# A helical minibinder against a ubiquitin-like domain

The target is a ubiquitin-like domain-containing protein from jawed vertebrates (Gnathostomata), possibly just one domain of it. The site is a largely hydrophobic patch of β-strands, bordered by loops and charged side chains.

Target sequence: MGDIYQIVVIGFRGEKKTVDVATSEDDFNKTTISAFKEKLMVKFPELKGAQFRMMFTDVQLEDTDTFSMRKILNKSTIFLIVRMPGGAAPAHTHTHTHPAG

Starting minibinder, 93 residues: SKLDKLIEENAKEIDEAMKEYGVSEEIRKTQTNYMAAVMKHMLGKEPSVETLKKILKILEVHVVDNYSDNPELRDLNLEILKKYIEKMKKVLQ

The predicted pose of the binder on its target:
Amino acid sequence: MGDIYQIVVIGFRGEKKTVDVATSEDDFNKTTISAFKEKLMVKFPELKGAQFRMMFTDVQLEDTDTFSMRKILNKSTIFLIVRMPGGAAPAHTHTHTHPAG
Amino acid sequence: SKLDKLIEENAKEIDEAMKEYGVSEEIRKTQTNYMAAVMKHMLGKEPSVETLKKILKILEVHVVDNYSDNPELRDLNLEILKKYIEKMKKVLQ
């Protein structure tokens, strides 16, 4: 019987999705972050062509990391951080918009 | 819960700061929903001071990325976030 090894992903809108990674612990442990990103883009097609970061706990993940190196376990949570289109503030704004306190 | 109330108050104060800087409602909702989701998910699994330290690191990266072009708003949102993390630490102590 095959097991399904999964990661929980919190997307940039706060949505929670589960991503299937591997059917054995050995394959799961060998998974690189770059390989995981390919699986992730199937679940989050909006990430194709986007720049984003992935956090596991308080560690930012790098493409060459493996799940075993970072101690990522089955059903661990990875947080996506994506810069929103248009940024947090429009151009022109910050010199005129200090509110009276 | 007290923690849920603080999560909501942080989101509200961050939303008000972004609104004063002209940030659209869509972006304000997306960003405050993300912050609340991180807090709720992590505190739901382990409501501890150590978890709050991890939440702060994740959300500092988020704020820096999303407000890189507006350092005044970035610094204000970081200040608000840190204030509410401290309030949550007091609840958990």
């Amino acid at each position: 019987m095959g097991d399904i090894y999964q990661i929980v992903v919190i997307g940039f809108r706060g949505e929670k999705k589960t991503v299937d990674v591997a059917t054995s612990e050995d394959d799961f442990n060998k998974t690189t972050i770059s390989a995981f990103k390919e699986k992730l883009m199937v679940k989050f097609p909006e990430l194709k062509g986007a720049q984003f970061r992935m956090m596991f706990t308080d560690v930012q993940l790098e493409d060459t990391d493996t799940f075993s190196m970072r101690k990522i376990l089955n059903k661990s949570t990875i947080f996506l951080i994506v810069r929103m289109p248009g940024g947090a503030a429009p151009a022109h704004t910050h010199t005129h918009t200090h509110p009276a306190g | 819960s007290k923690l849920d109330k603080l999560i909501e108050e942080n989101a509200k104060e961050i939303d008000e700061a972004m609104k004063e800087y002209g940030v659209s409602e869509e972006i304000r909702k997306t960003q405050t929903n993300y912050m609340a989701a991180v807090m709720k998910h992590m505190l739901g699994k382990e409501p501890s001071v150590e978890t709050l330290k991890k939440i702060l690191k994740i959300l500092e990266v988020h704020v820096v990325d999303n407000y890189s072009d507006n350092p005044e708003l970035r610094d204000l949102n970081l200040e608000i976030l840190k204030k509410y993390i401290e309030k949550m630490k007091k609840v958990l102590q």

All structures and outcomes here are computed rather than measured, so every effect on binding is a prediction.

In the starting model, binder helix 2 lies across the target's I10 to G14 and T77 to L80. Helix 3 covers the target's F79 and I81 and forms salt bridges with its R53 and D58, while the following binder loop reaches target R83. Each mutant is made from, and compared with, the current lead, which is initially the starting design.

## Helix 2 and the periphery

Y34F removes the hydroxyl from a helix 2 tyrosine that lies against the target's I10, G11, F12 and L80 and hydrogen-bonds to the L80 backbone. The substitution is predicted to be tolerated, with no clear gain, and is not kept. The phenylalanine retains those neighbors and adds target I81, so extra nonpolar contact may offset the lost hydrogen bond.

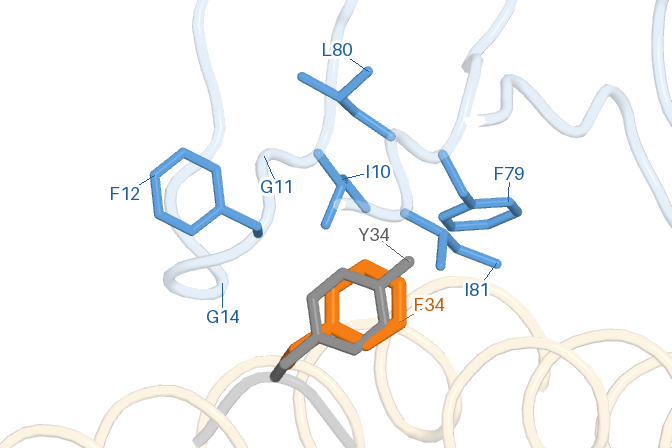
Y34F, with the old side chain in gray, the new one in orange, and target residues including I10, F12, L80 and I81 in blue. Each close-up shows one of several predicted models, with close polar atoms joined by dashes; the discussion ignores those that don't recur across predictions.

E72L puts leucine in place of a helix 4 glutamate that has no persistent contact with the target. The mutant comes out behind in the prediction. Leucine does not engage the target either, and the contacts leave the decline unexplained.

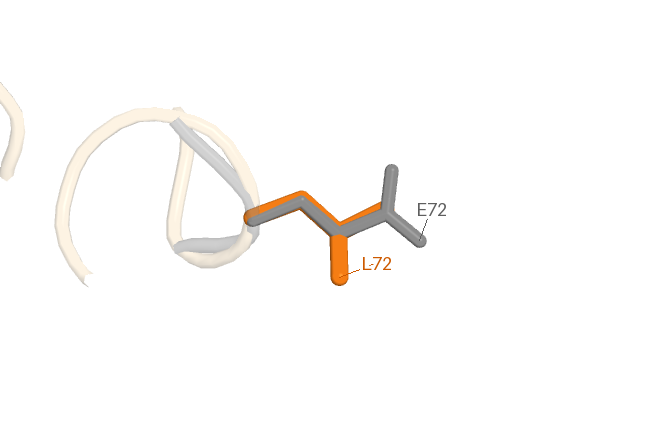
E72L, with the old binder superposed on the new pose and no target residue near enough to draw.

On helix 1, E20R reverses the charge of another glutamate without a stable partner on the target. By the score, it is level with the current lead. The arginine finds no partner, and although binder T30 and N66 let go of target M84, that seems to cost little.

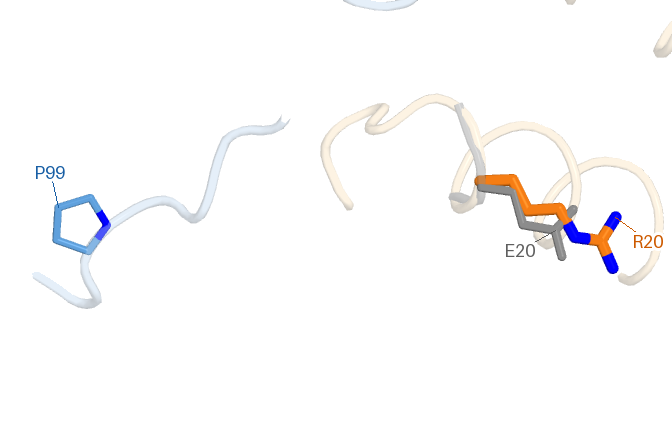
E20R, shown with target P99.

Binder S68, in the loop after helix 3, hydrogen-bonds to target R83, and S68A deletes its hydroxyl. The prediction is essentially unchanged. Alanine only grazes R83, and binder N66 loses its hydrogen bonds to the backbone of target V82 and M84. These polar links appear dispensable, perhaps because water can replace them.

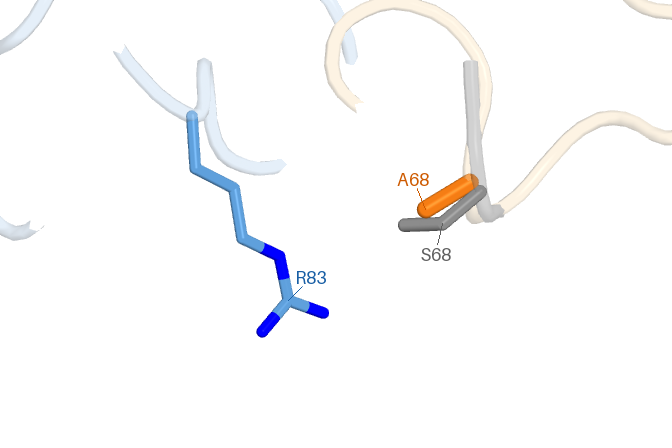
S68A beside target R83.

E20S gives helix 1 a small, neutral side chain in place of the glutamate that stands clear of the target. This is predicted to be tolerated, and the current lead stays as it is. Serine also makes no lasting contact, which probably explains why negative, positive and neutral residues fare alike here.

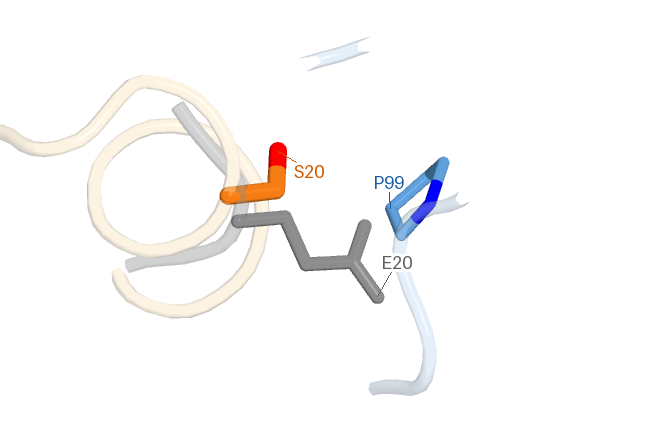
E20S, shown with target P99.

## The central patch and its flanks

Y34I exchanges the binder ring that covers target I10, G11, F12 and L80 for a β-branched aliphatic group. The mutant is inferior by the score. Isoleucine reaches only target G11 and R13, the hydrogen bond to L80 is gone, and binder N66 loses its bond to target V82. Binder I27 picks up target G87, but this apparently cannot make up for a side chain too short to span the patch.

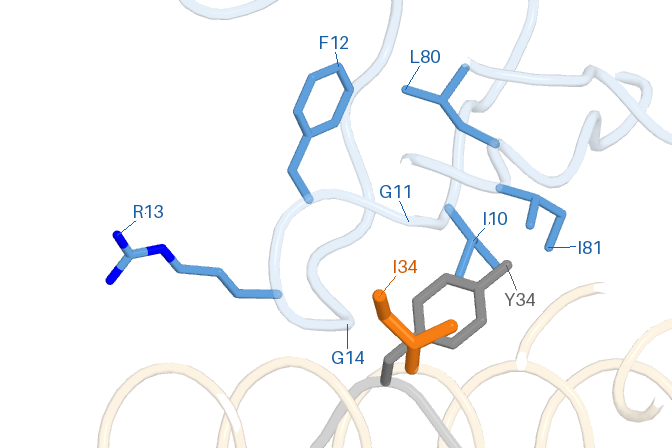
Y34I among target I10 to G14, L80 and I81.

Q31F places an aromatic ring on helix 2, where the glutamine only brushes target M84. It is predicted to be severely damaging. The phenylalanine finds no steady hold, while on helix 3, H62 no longer rests against target I81, nor D65 against target R53. The added bulk may disturb how the helices sit together on the target.

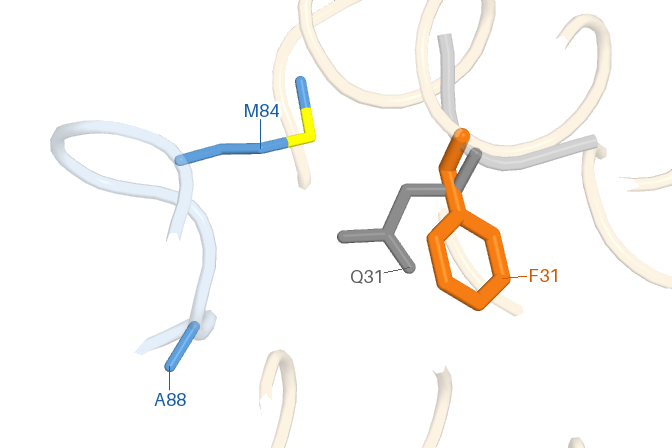
Q31F with target M84 and A88.

Y34H offers a smaller, more polar ring to target I10, G11, F12 and L80, the tyrosine's neighbors. This mutant comes out far behind in the prediction. Histidine preserves the hydrogen bond to the L80 backbone but packs only against F12. Elsewhere, binder N66 loses its bond to target V82, and binder Y67 meets target G87. Nonpolar coverage therefore seems to matter more at position 34 than the hydrogen bond.

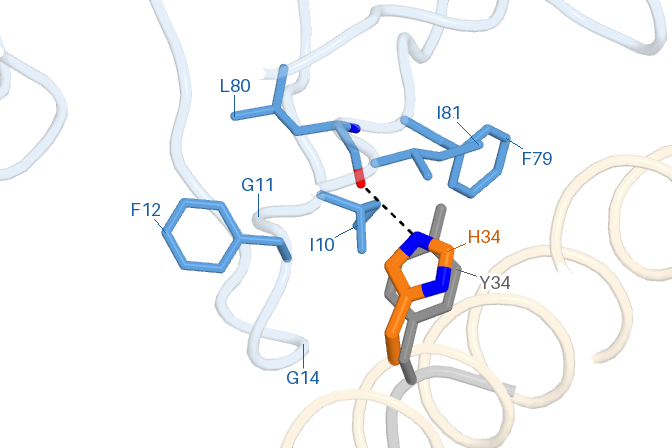
Y34H with target residues including I10, F12 and L80.

At the end of helix 3, N66L replaces the amide that hydrogen-bonds to the backbone of target V82 and M84. The substitution is predicted to be neutral and is not carried forward. Leucine leans on M84, and binder I27 gains target M84 and A88 as binder T30 leaves M84. It looks like an even trade of polar contacts for hydrophobic ones.

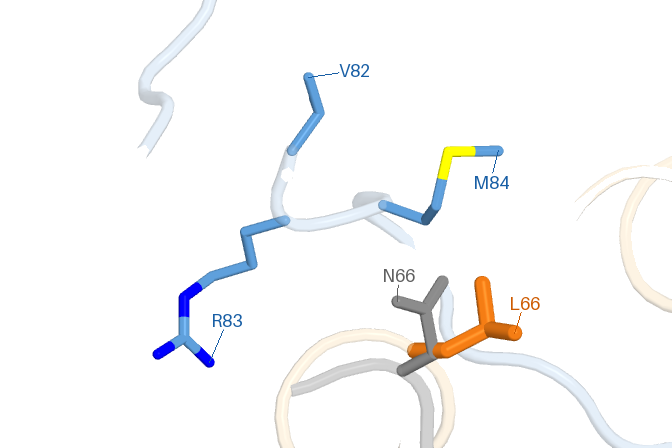
N66L alongside target V82, R83 and M84.

Y34L keeps position 34 hydrophobic but removes the ring that spans target I10, G11, F12 and L80. By the score, the result is inferior to the current lead. Leucine contacts only target I81, which binder D65 no longer touches. As with isoleucine, hydrophobicity seems insufficient without the reach and flat face of the ring.

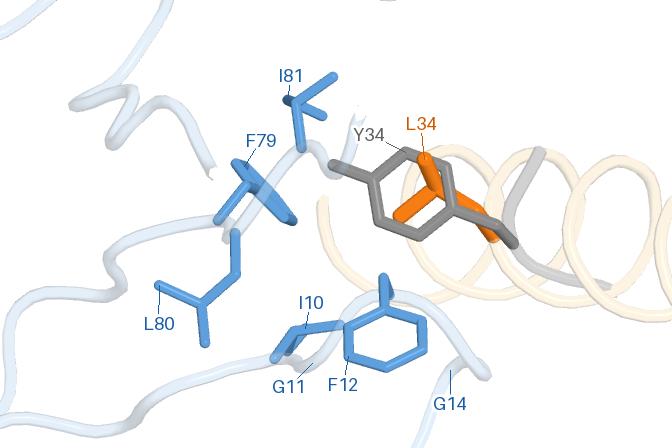
Y34L with target residues including I10, F12, L80 and I81.

K45H alters a helix 2 lysine that just skims target K75 and T77. It comes out even in the prediction, so the starting design remains the current lead. Histidine makes no sustained contact, suggesting that the lysine's glancing touch contributes little.

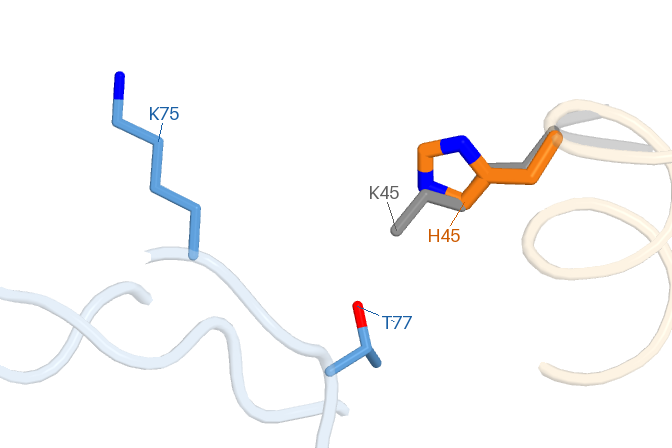
K45H near target K75 and T77.

## Helix 3 and its surroundings

Binder D65 lies against target R53 and I81 and forms a salt bridge with R53. D65E lengthens it by a methylene. The substitution is predicted to be advantageous, and this mutant becomes the current lead. Glutamate keeps those interactions and adds both packing and a backbone hydrogen bond with target R83. The extra length probably lets the residue hold the salt bridge while settling closer to the target loop.

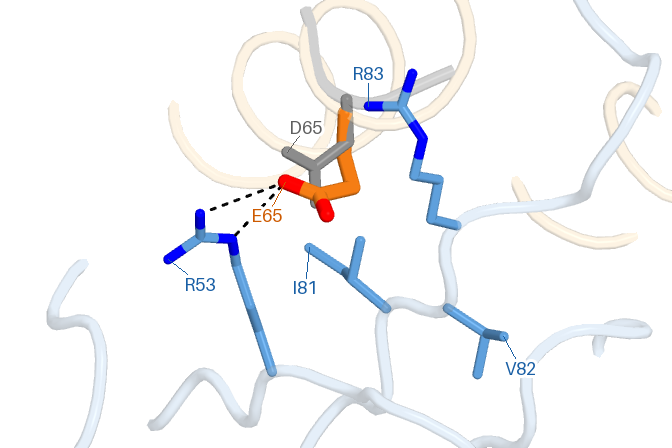
D65E with target R53, I81, V82 and R83.

In this new background, binder V61 sits against target M55, Q60 and I81, and V61D introduces a carboxylate there. The mutant is far inferior by the score. The model no longer places the binder with confidence, so no new contacts can be read from it. A likely cause is the cost of stripping water from a charge beside methionine and isoleucine.

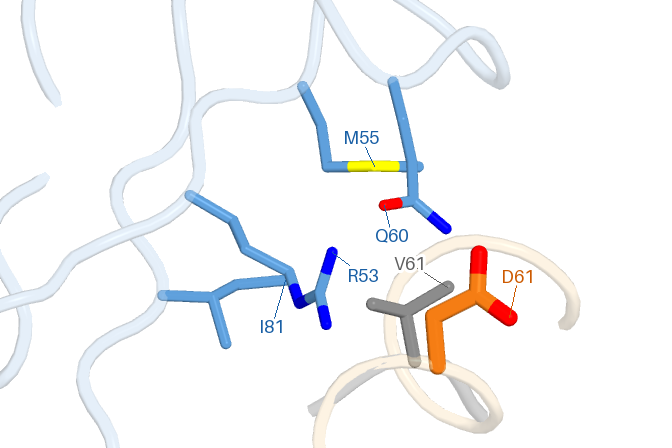
V61D superposed on the earlier design's pose, with target R53, M55, Q60 and I81.

H62Q swaps the next binder residue, a histidine touching target I81, for a flexible amide. It comes out ahead in the prediction and joins D65E in the current lead. Glutamine still touches I81, and binder Y34 now reaches that residue too. Removing the rigid imidazole may let the binder close more snugly around I81.

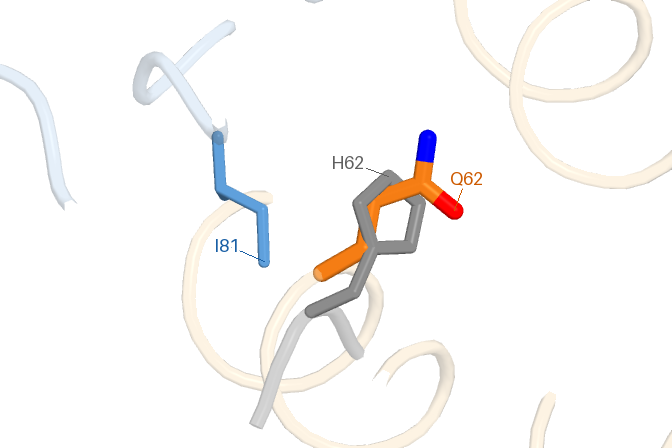
H62Q next to target I81.

L76F enlarges a helix 4 leucine that has no regular contact with the target. This is predicted to be damaging. The phenylalanine also stays out of the interface, but binder Y34 loses target I81, and binder I27 and N66 lose target G86, while binder V61 gains target Q60. The effect is presumably indirect, perhaps passed along through the packing of the binder's helices.

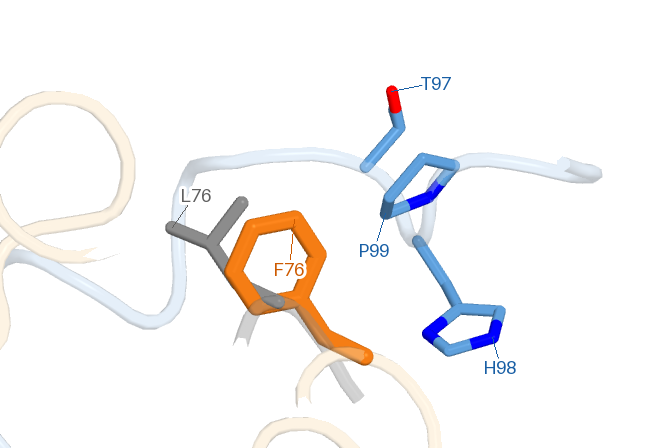
L76F, shown with target T97, H98 and P99.

## Around the target's F79

H41L replaces a helix 2 histidine that rests on target T77 and F79 and hydrogen-bonds to T77. The mutant falls behind the current lead in the prediction. Leucine keeps both neighbors and adds target I10 but cannot form the hydrogen bond. Although binder K45 now bonds to T77, a ring that both packs and bonds seems better suited to this partly polar edge.

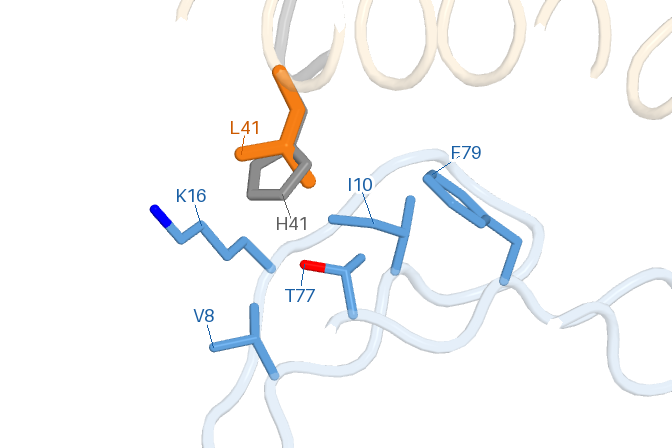
H41L with target V8, I10, K16, T77 and F79.

Y34F is now made alongside E65 and Q62, where the tyrosine contacts target I10, G11, F12, L80 and I81 and still bonds to the L80 backbone. Here it is superior by the score and is carried into the current lead. Phenylalanine gives up the hydrogen bond, keeps all the packing and adds target F79. Since the same substitution is neutral in the starting design, the helix 3 changes may allow the ring to seat more fully, though their separate roles are not resolved.

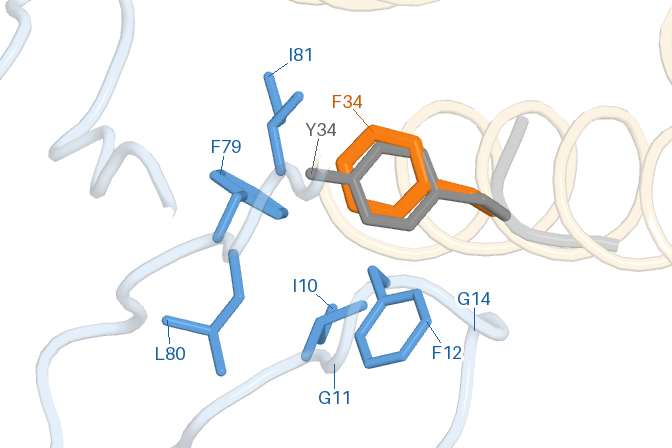
Y34F in the E65 and Q62 background, with target residues including I10, F12, F79 and I81.

F34M puts a flexible thioether in place of the ring lying on target I10, G11, F12, F79, L80 and I81. The substitution is predicted to be strongly damaging. Methionine holds only I10, F12 and I81. Binder V23, E26 and T30 also lose target G86, M84 and R13, respectively, although binder I27 gains G87. The broad, rigid ring probably helps to position the rest of helix 2.

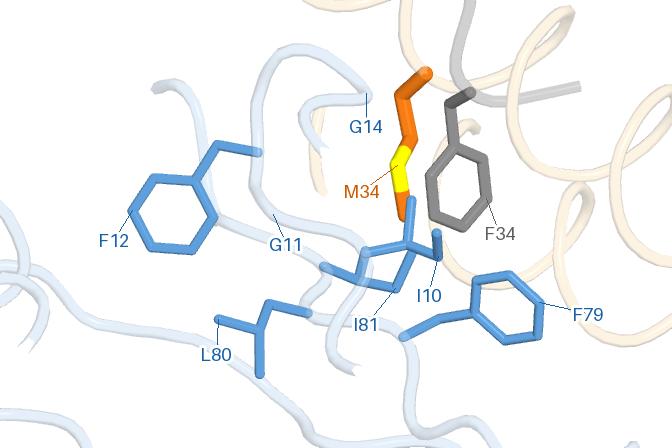
F34M with target residues including I10, F12, F79 and I81.

On helix 3, I58D turns an isoleucine lying against target T57 and F79 into an acid. It comes out far behind in the prediction. The aspartate sits against target M55 and F79, while binder V23 and I27 lose target G86 and binder E26 loses target M84. As at position 61, the likely problem is a charge pressed onto a nonpolar surface.

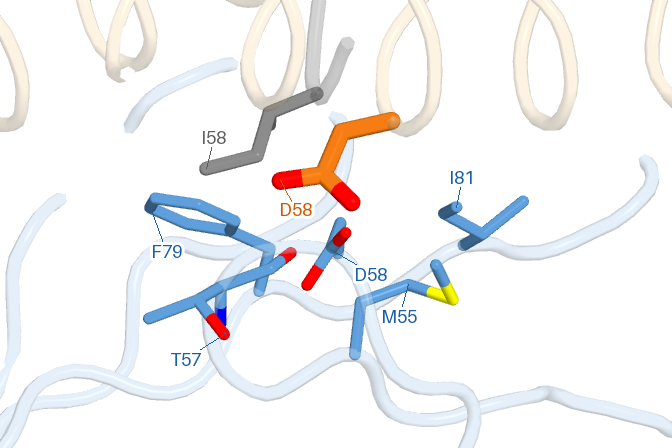
Binder substitution I58D with the target's M55, T57, D58, F79 and I81.

## The interface as a whole

The best design of the run carries D65E, H62Q and Y34F. It is far superior to the starting design by the score, and its interface is modeled with confidence.

Final sequence: SKLDKLIEENAKEIDEAMKEYGVSEEIRKTQTNFMAAVMKHMLGKEPSVETLKKILKILEVQVVENYSDNPELRDLNLEILKKYIEKMKKVLQ

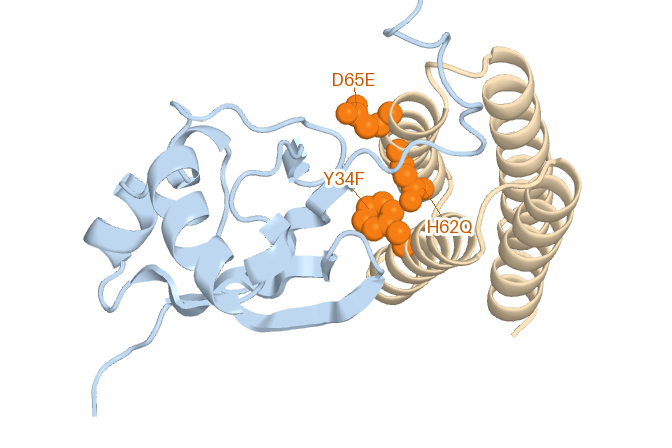
The final complex, with the target in pale blue, the binder in pale orange, and side chains that differ from the start as orange spheres.

The predictions favor a binder that covers the target's I10, F12, F79 and I81 with well-fitted nonpolar side chains. Binder position 34 calls for a six-membered aromatic ring, with phenylalanine preferred once E65 and Q62 are present. On helix 3, I58 and V61 supply hydrophobic packing, and glutamine suits position 62 better than histidine.

At the borders, the models prefer glutamate at binder position 65, where it spans target R53 and R83, and histidine over leucine at 41, facing target T77. Salt bridges from binder K57 to target D58 and from binder D69 to target R83 are present in both the starting and final designs, though neither is tested. Binder positions 20, 45, 66 and 68 tolerate the substitutions tried.

The predictions argue against an acid at binder position 58 or 61, and against histidine or a nonaromatic residue at 34. They also disfavor phenylalanine at 31 or 76 and leucine at 72, so a position with little or no target contact is not necessarily free to change.